Interviewer: The target is S-adenosylmethionine decarboxylase from Planctomycetota.

Its sequence is MPNFHQHLIFNGVVSNVPASAEDCRRWLDALVPKIHMETLVPARAVYCDDPGNEGVTGVVVISTSHAAFHYWEPKSENPNRLSFCLYSCAPFDPQVVIDHIDEFWSIQDCRWKLFDRGWDVLDVTPQLELATAM

The starting minibinder is GEASKLSAKEFFEKQMKMSSKLIEELAEDIENNGGNEDSRIFFIEAQIALFEHLLIDYEFLKEEEEEEIEEN

Designer: Every structure and binding effect discussed here is predicted by computation, not measured.

Interviewer: Step one makes two replacements in the binder, L26Q and E64K. L26, in the first helix, rests on the target's R44, and E64, in the second, forms a salt bridge with its R111. What happens?

Designer: The modelled interface deteriorates, and the binder has no reliable placement. Lysine may be repelled by R111, and glutamine may suit the hydrocarbon stem of R44 less well than leucine. The start remains the baseline.

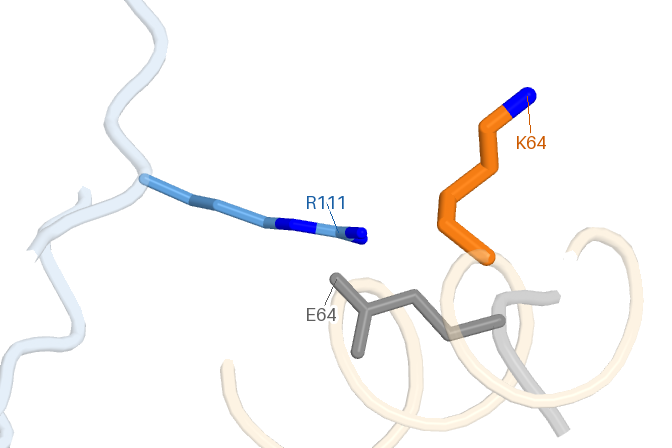
E64K near the target's R111, with the old side chain gray, the new one orange and target residues blue. Dashes in these pictures mark polar contacts in a single prediction; the text goes by what most predictions agree on, which may be fewer bonds.

Interviewer: Step two pairs Q15Y with E25G in the first helix. Q15 lies against the target's H70 and W72 and hydrogen-bonds to S83, while E25 touches V46.

Designer: The calculation disfavors the pair and finds no trustworthy pose. Tyrosine could be too bulky here, and glycine both removes a side chain and tends to loosen helices.

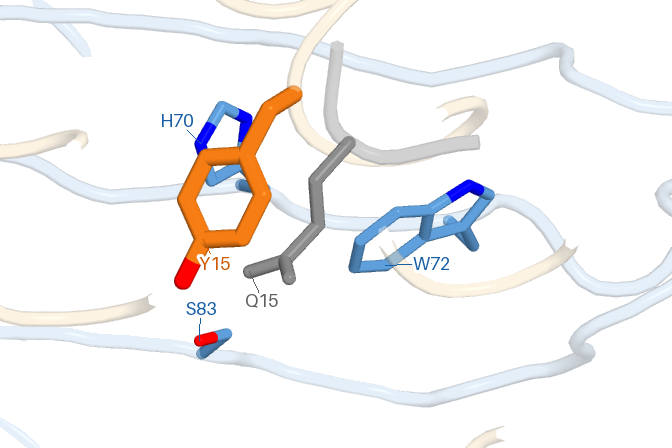
Q15Y by the target's H70, W72 and S83, with the variant overlaid on the earlier pose.

Interviewer: Next come K21N and F42Q. K21 only grazes the target's V46 and Y47. F42, in the second helix, sits among its V41, R44, V59 and V61.

Designer: That is computed to be unfavorable, with the binder's position left uncertain. I suspect the polar glutamine in a valine-rich patch, though the replacements aren't separated.

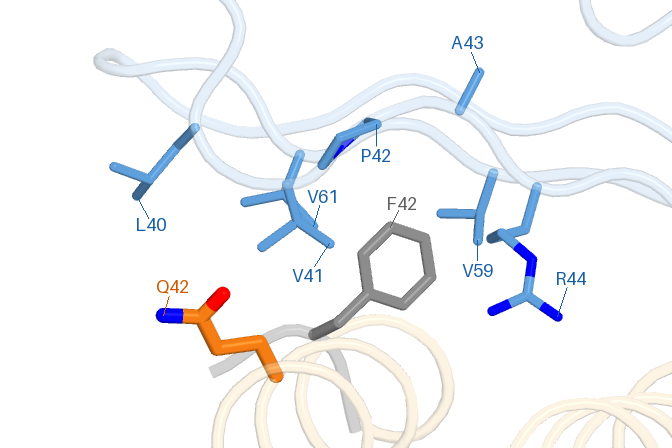
F42Q with target residues including V41, R44, V59 and V61.

Interviewer: What about M18L alone? This first-helix methionine nestles against the target's C48, G55, T57, H70 and W72.

Designer: The modelled interface deteriorates, and no convincing pose emerges. Both residues are hydrophobic, so shape probably matters: a flexible, unbranched methionine can thread into spaces that a forked leucine cannot.

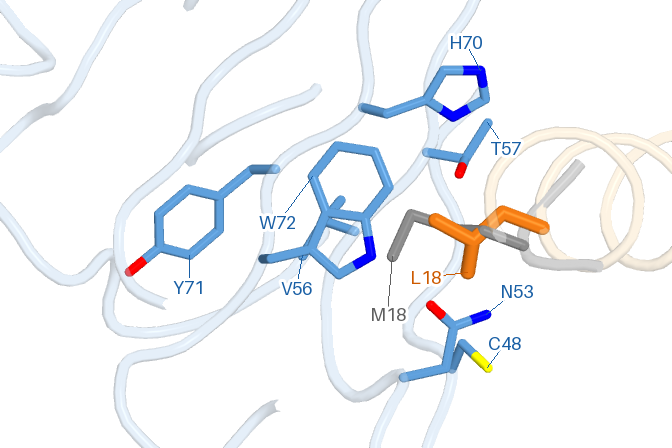
M18L among target residues including C48, T57, H70 and W72.

Interviewer: Step five is D57E with F60H, in the second helix. D57 hydrogen-bonds to the target's N11 and S83, and F60 leans on R111 and K113.

Designer: It is disfavored by the calculation, which cannot place the binder with confidence. Glutamate may overshoot the hydrogen-bond partners, or histidine may be too polar to cover those long side chains.

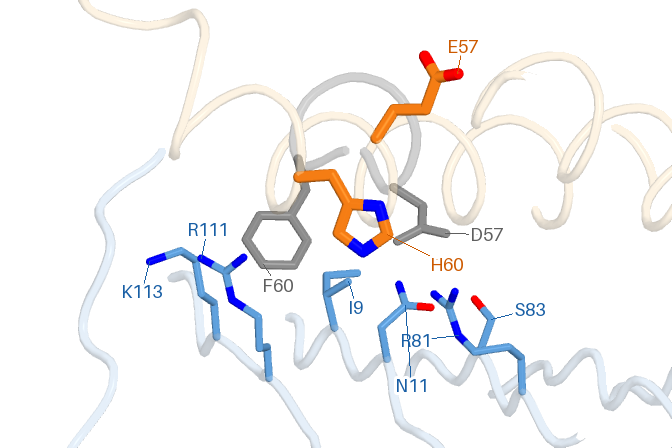
F60H and D57E near the target's N11, S83, R111 and K113, with the variant overlaid on the earlier pose.

Interviewer: And A49S, where the second helix meets the target's H66?

Designer: The replacement is computed to be unfavorable, and the pose is unresolved. Perhaps the added hydroxyl is buried without a partner, and serine also supports a helix less well than alanine.

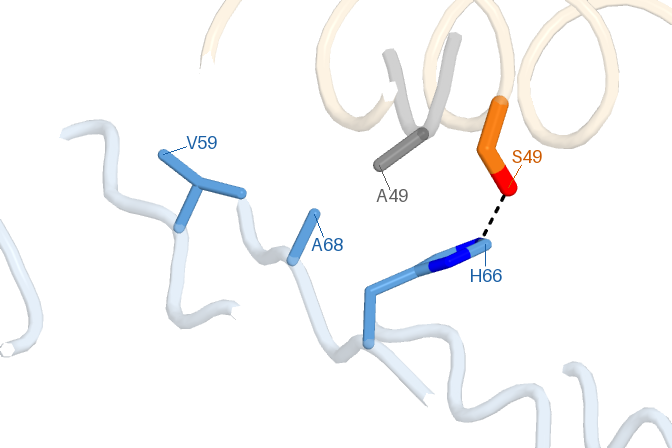
A49S beside the target's V59, H66 and A68.

Interviewer: Step seven combines K14Y and M18Y. In the first helix, K14 touches the target's N53 and W72, makes a backbone hydrogen bond with N53 and pairs with E77. M18 fills its niche by H70 and W72.

Designer: The calculation disfavors this, again without a dependable pose. Tyrosine cannot keep the salt bridge to E77, and a rigid ring may not fit the methionine's space.

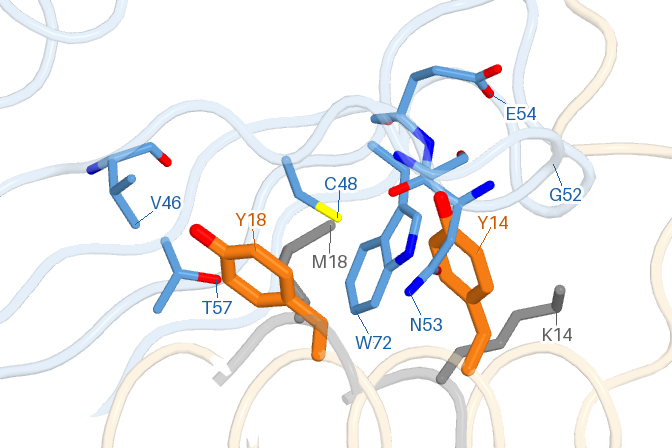
M18Y and K14Y near the target's C48, N53, T57 and W72, with the variant overlaid on the earlier pose.

Interviewer: Step eight is A3L, in the binder's N-terminal loop, where alanine has no lasting contact with the target.

Designer: The modelled interface improves, and this becomes the baseline. Leucine reaches the target's N11, G12, D109, C110 and R111. The binder's S4 gains hydrogen bonds to the target's N78 and R81, although binder E52 loses contact with target H7. The larger hydrophobic side chain seems to anchor a loose end.

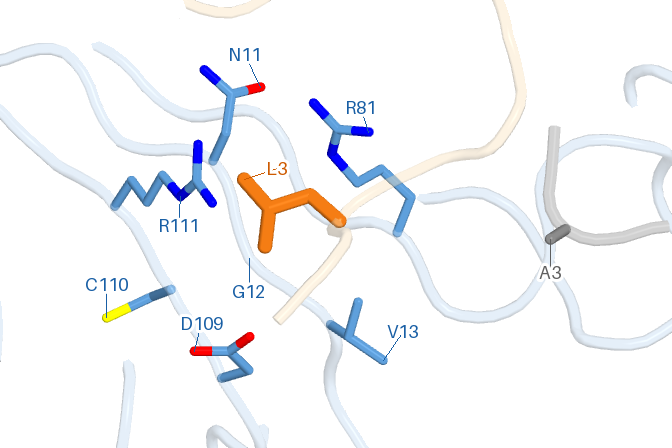
A3L by the target's N11, G12, D109, C110 and R111, with the old binder overlaid on the new pose.

Interviewer: Building on that, what of K14R with H53S? K14 has its contacts with the target's N53, W72 and E77. H53, in the second helix, lies over S83, F84 and C85, hydrogen-bonding to S83.

Designer: The pair is strongly disfavored by the calculation and yields no credible pose. Arginine keeps the charge while serine gives up a whole ring, so H53S is the likelier cause, though that is an inference.

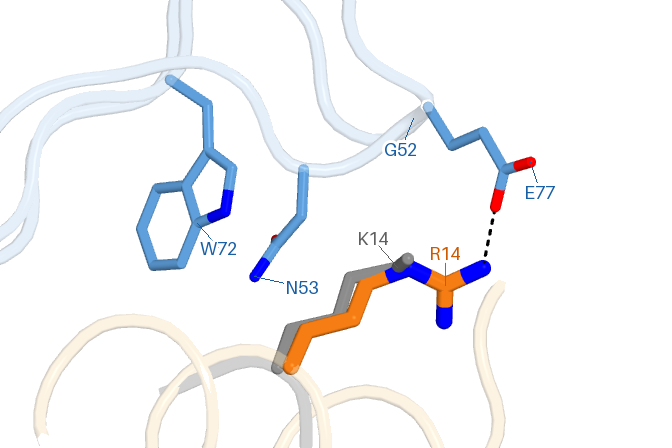
K14R near the target's G52, N53, W72 and E77.

Interviewer: Step ten is Q15I, replacing the glutamine that contacts the target's H70, W72 and S83.

Designer: The modelled interface deteriorates sharply, leaving the placement in doubt. Isoleucine branches close to the backbone and has no polar tip. Taken with the tyrosine variant, this suggests the site prefers something slender and polar.

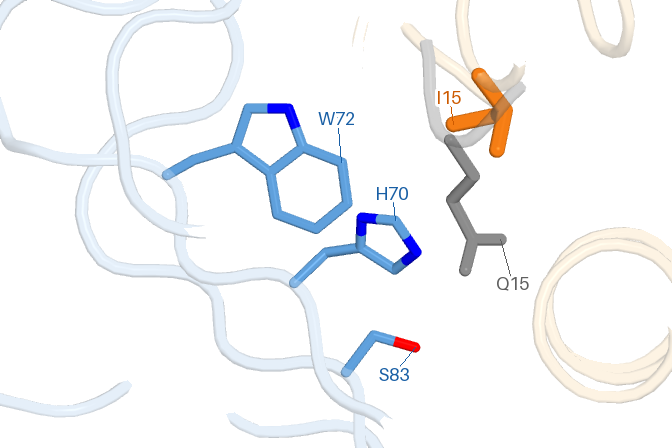
Q15I beside the target's H70, W72 and S83.

Interviewer: Then S19A and L22F, in the first helix. S19 hydrogen-bonds to the target's H70, and L22 covers V46, T57, G58 and V59.

Designer: Together they are computed to be favorable, and both join the baseline. Phenylalanine keeps leucine's contacts and adds the target's R44. Alanine just brushes H70, and binder F11 slips off target S83. A broad ring plausibly suits the strand surface over G58, which has no side chain, but alanine's preference for helices could also contribute.

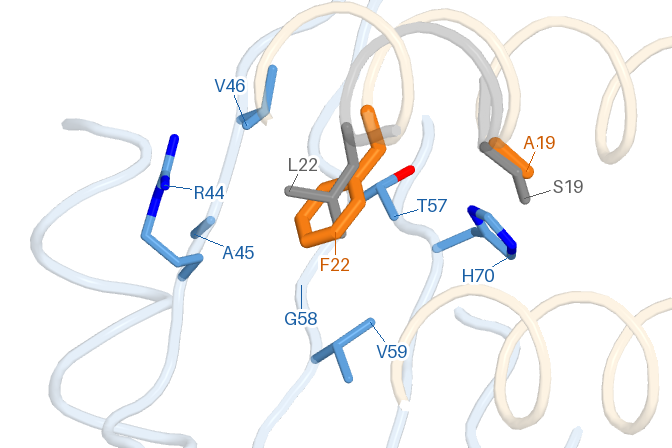
L22F and S19A with target residues including R44, V46, G58, V59 and H70.

Interviewer: Step twelve brings E25Y and F60E. E25 touches the target's V46, and F60 now rests on I9 and K113.

Designer: That is computed to be highly unfavorable, and no clear pose results. Glutamate might pair with K113, but it cannot cover I9 as a ring does. The tyrosine may share the blame.

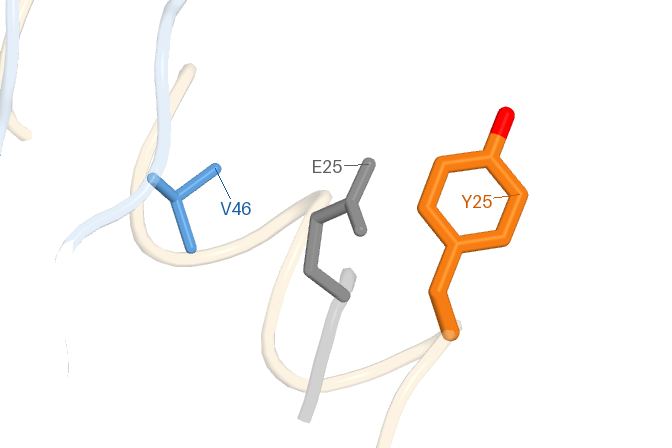
E25Y by the target's V46, with the variant overlaid on the earlier pose.

Interviewer: How about M18S with F42L? M18 contacts the target's C48, N53, G55, T57, H70 and W72, and F42 contacts V41, R44, V59 and V61.

Designer: The calculation disfavors them heavily. Serine only skims C48 and T57, and leucine holds just V41. A new salt bridge from binder K17 to target D50 doesn't compensate. Both side chains shrink, and emptying the methionine's niche is probably especially costly.

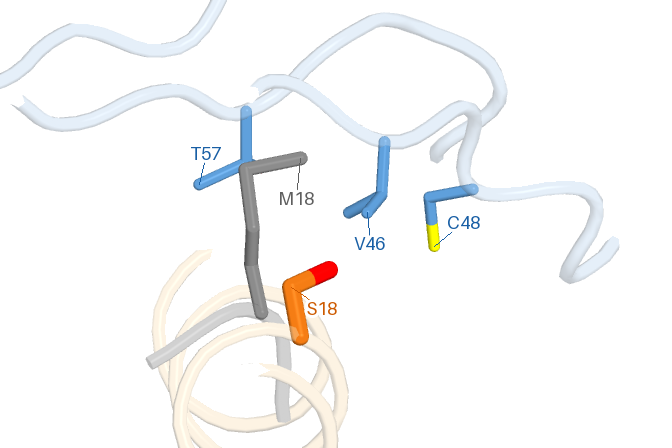
M18S near the target's V46, C48 and T57, with the old binder overlaid on the new pose.

Interviewer: Step fourteen is F60L by itself, at the ring touching the target's I9 and K113.

Designer: The modelled interface deteriorates greatly. Leucine makes no stable contact, and the binder's F11, M18 and K21 lose their links to the target's N78, T57 and D50, respectively. Being hydrophobic seems insufficient here without the ring's reach and flat face.

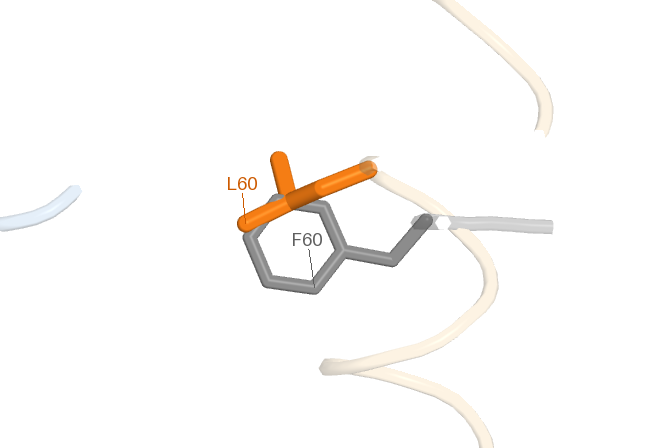
F60L, with the old binder overlaid on the new pose and no target residue close enough to draw.

Interviewer: And A46I, where the second helix sits against the target's V59?

Designer: It is computed to be very unfavorable. Isoleucine still touches V59, and the binder's F11, H53 and L54 gain contacts with the target's S83, A68 and H70, respectively. But binder F22 leaves target G58, F42 leaves R44, and K21 loses its salt bridge to D50. The extra bulk may push the helices out of their fit.

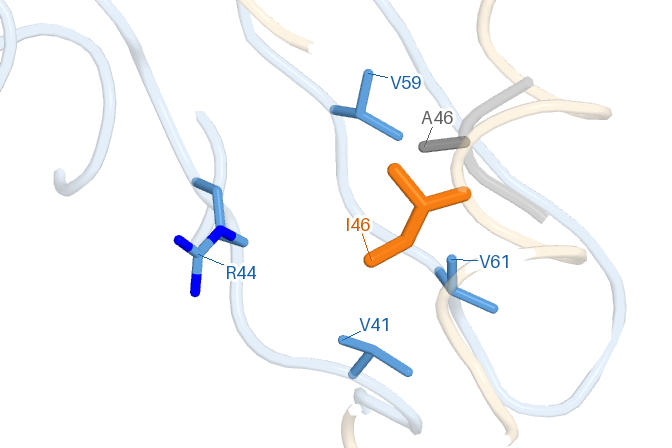
A46I with the target's V41, R44, V59 and V61.

Interviewer: Step sixteen pairs F42L with D57N. F42 occupies the target's patch of V41, R44, V59 and V61, and D57 hydrogen-bonds to its N11 and S83.

Designer: The calculation favors this pair, so both enter the baseline. Leucine touches R44 and V59, and asparagine keeps only the bond to N11. Binder F11 regains target S83, and binder L50 reaches target T57. Leucine may let the helix settle differently, while asparagine sheds a charge that could be costly to bury. Neither can be credited alone, but F42L is evidently tolerated here, which adds suspicion to M18S in step thirteen.

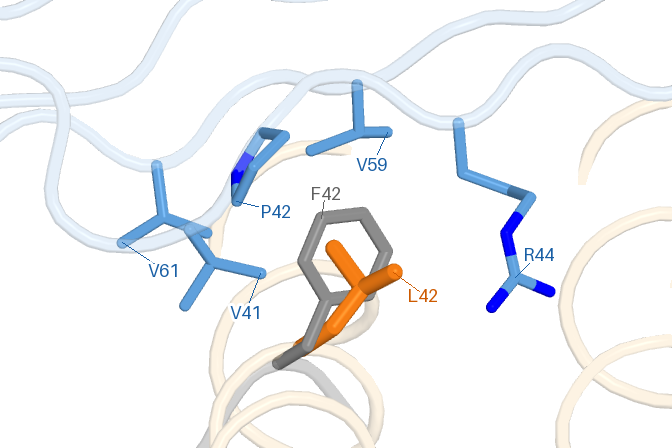
F42L by the target's V41, P42, R44, V59 and V61.

Interviewer: Next are I56Y and F60L. I56, in the second helix, lies on the target's H7 and I9, while F60 now spans I9, N11, R111, W112 and K113.

Designer: The modelled interface deteriorates severely, with no well-defined pose. F60L was disfavored alone on the previous baseline and may be enough to explain this, so we learn little about the tyrosine.

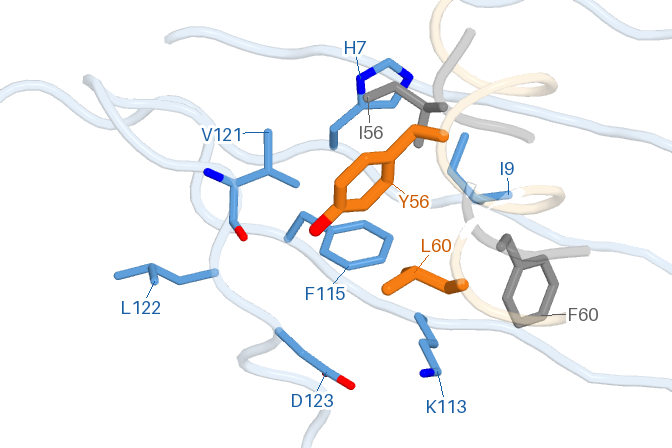
F60L and I56Y near the target's H7, I9, K113 and F115, with the variant overlaid on the earlier pose.

Interviewer: What about D38Y? That second-helix aspartate touches the target's V41.

Designer: It is strongly disfavored by the calculation. Tyrosine contacts V41 and P42, and binder Q15 recovers its hydrogen bond to target S83, while binder L26 loses target R44. These modest shifts don't explain so large an effect.

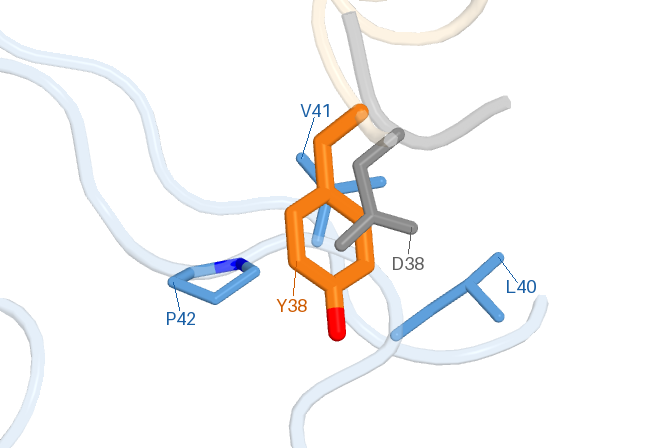
D38Y next to the target's L40, V41 and P42.

Interviewer: Which design comes out best overall?

Designer: The one from step sixteen, carrying A3L, S19A, L22F, F42L and D57N. Its modelled interface is greatly improved over the start and is predicted with confidence.

Its sequence is GELSKLSAKEFFEKQMKMASKFIEELAEDIENNGGNEDSRILFIEAQIALFEHLLINYEFLKEEEEEEIEEN

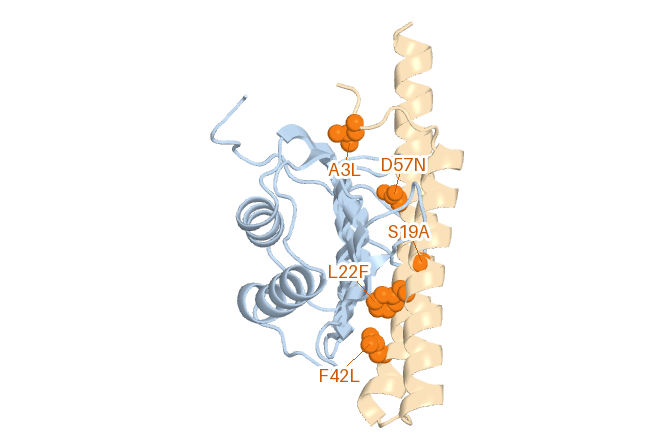
The final complex, with the target pale blue, the binder pale orange and side chains that differ from the start as orange spheres.

Interviewer: So what does this target want from a binder?

Designer: The predictions favor two helices fitted closely across its strands, with a leucine at binder position 3 holding the terminal loop against the target's C110 and R111. Single replacements support keeping a slender, polar Q15 and a flexible M18 by the target's H70 and W72, an aromatic F60 over its I9 and K113, and small alanines at 46 and 49, facing its V59 and H66.

Paired replacements give less certain support to a ring at binder position 22 over the target's V46 and G58, a hydrophobic residue at 42 near its V59, histidine at 53 by its S83, and asparagine at 57 for its N11. Around the rim, the model pairs the binder's acidic side chains with the target's R44, R111, K113 and R117, and binder lysines with its D49, D50 and E77.

The calculations argue against enlarging the tightly placed A46, shrinking F60, reshaping M18 or Q15, putting tyrosine at 38 and, more tentatively, placing a positive charge opposite the target's R111. An added contact is not enough in itself, since several disfavored designs gain some.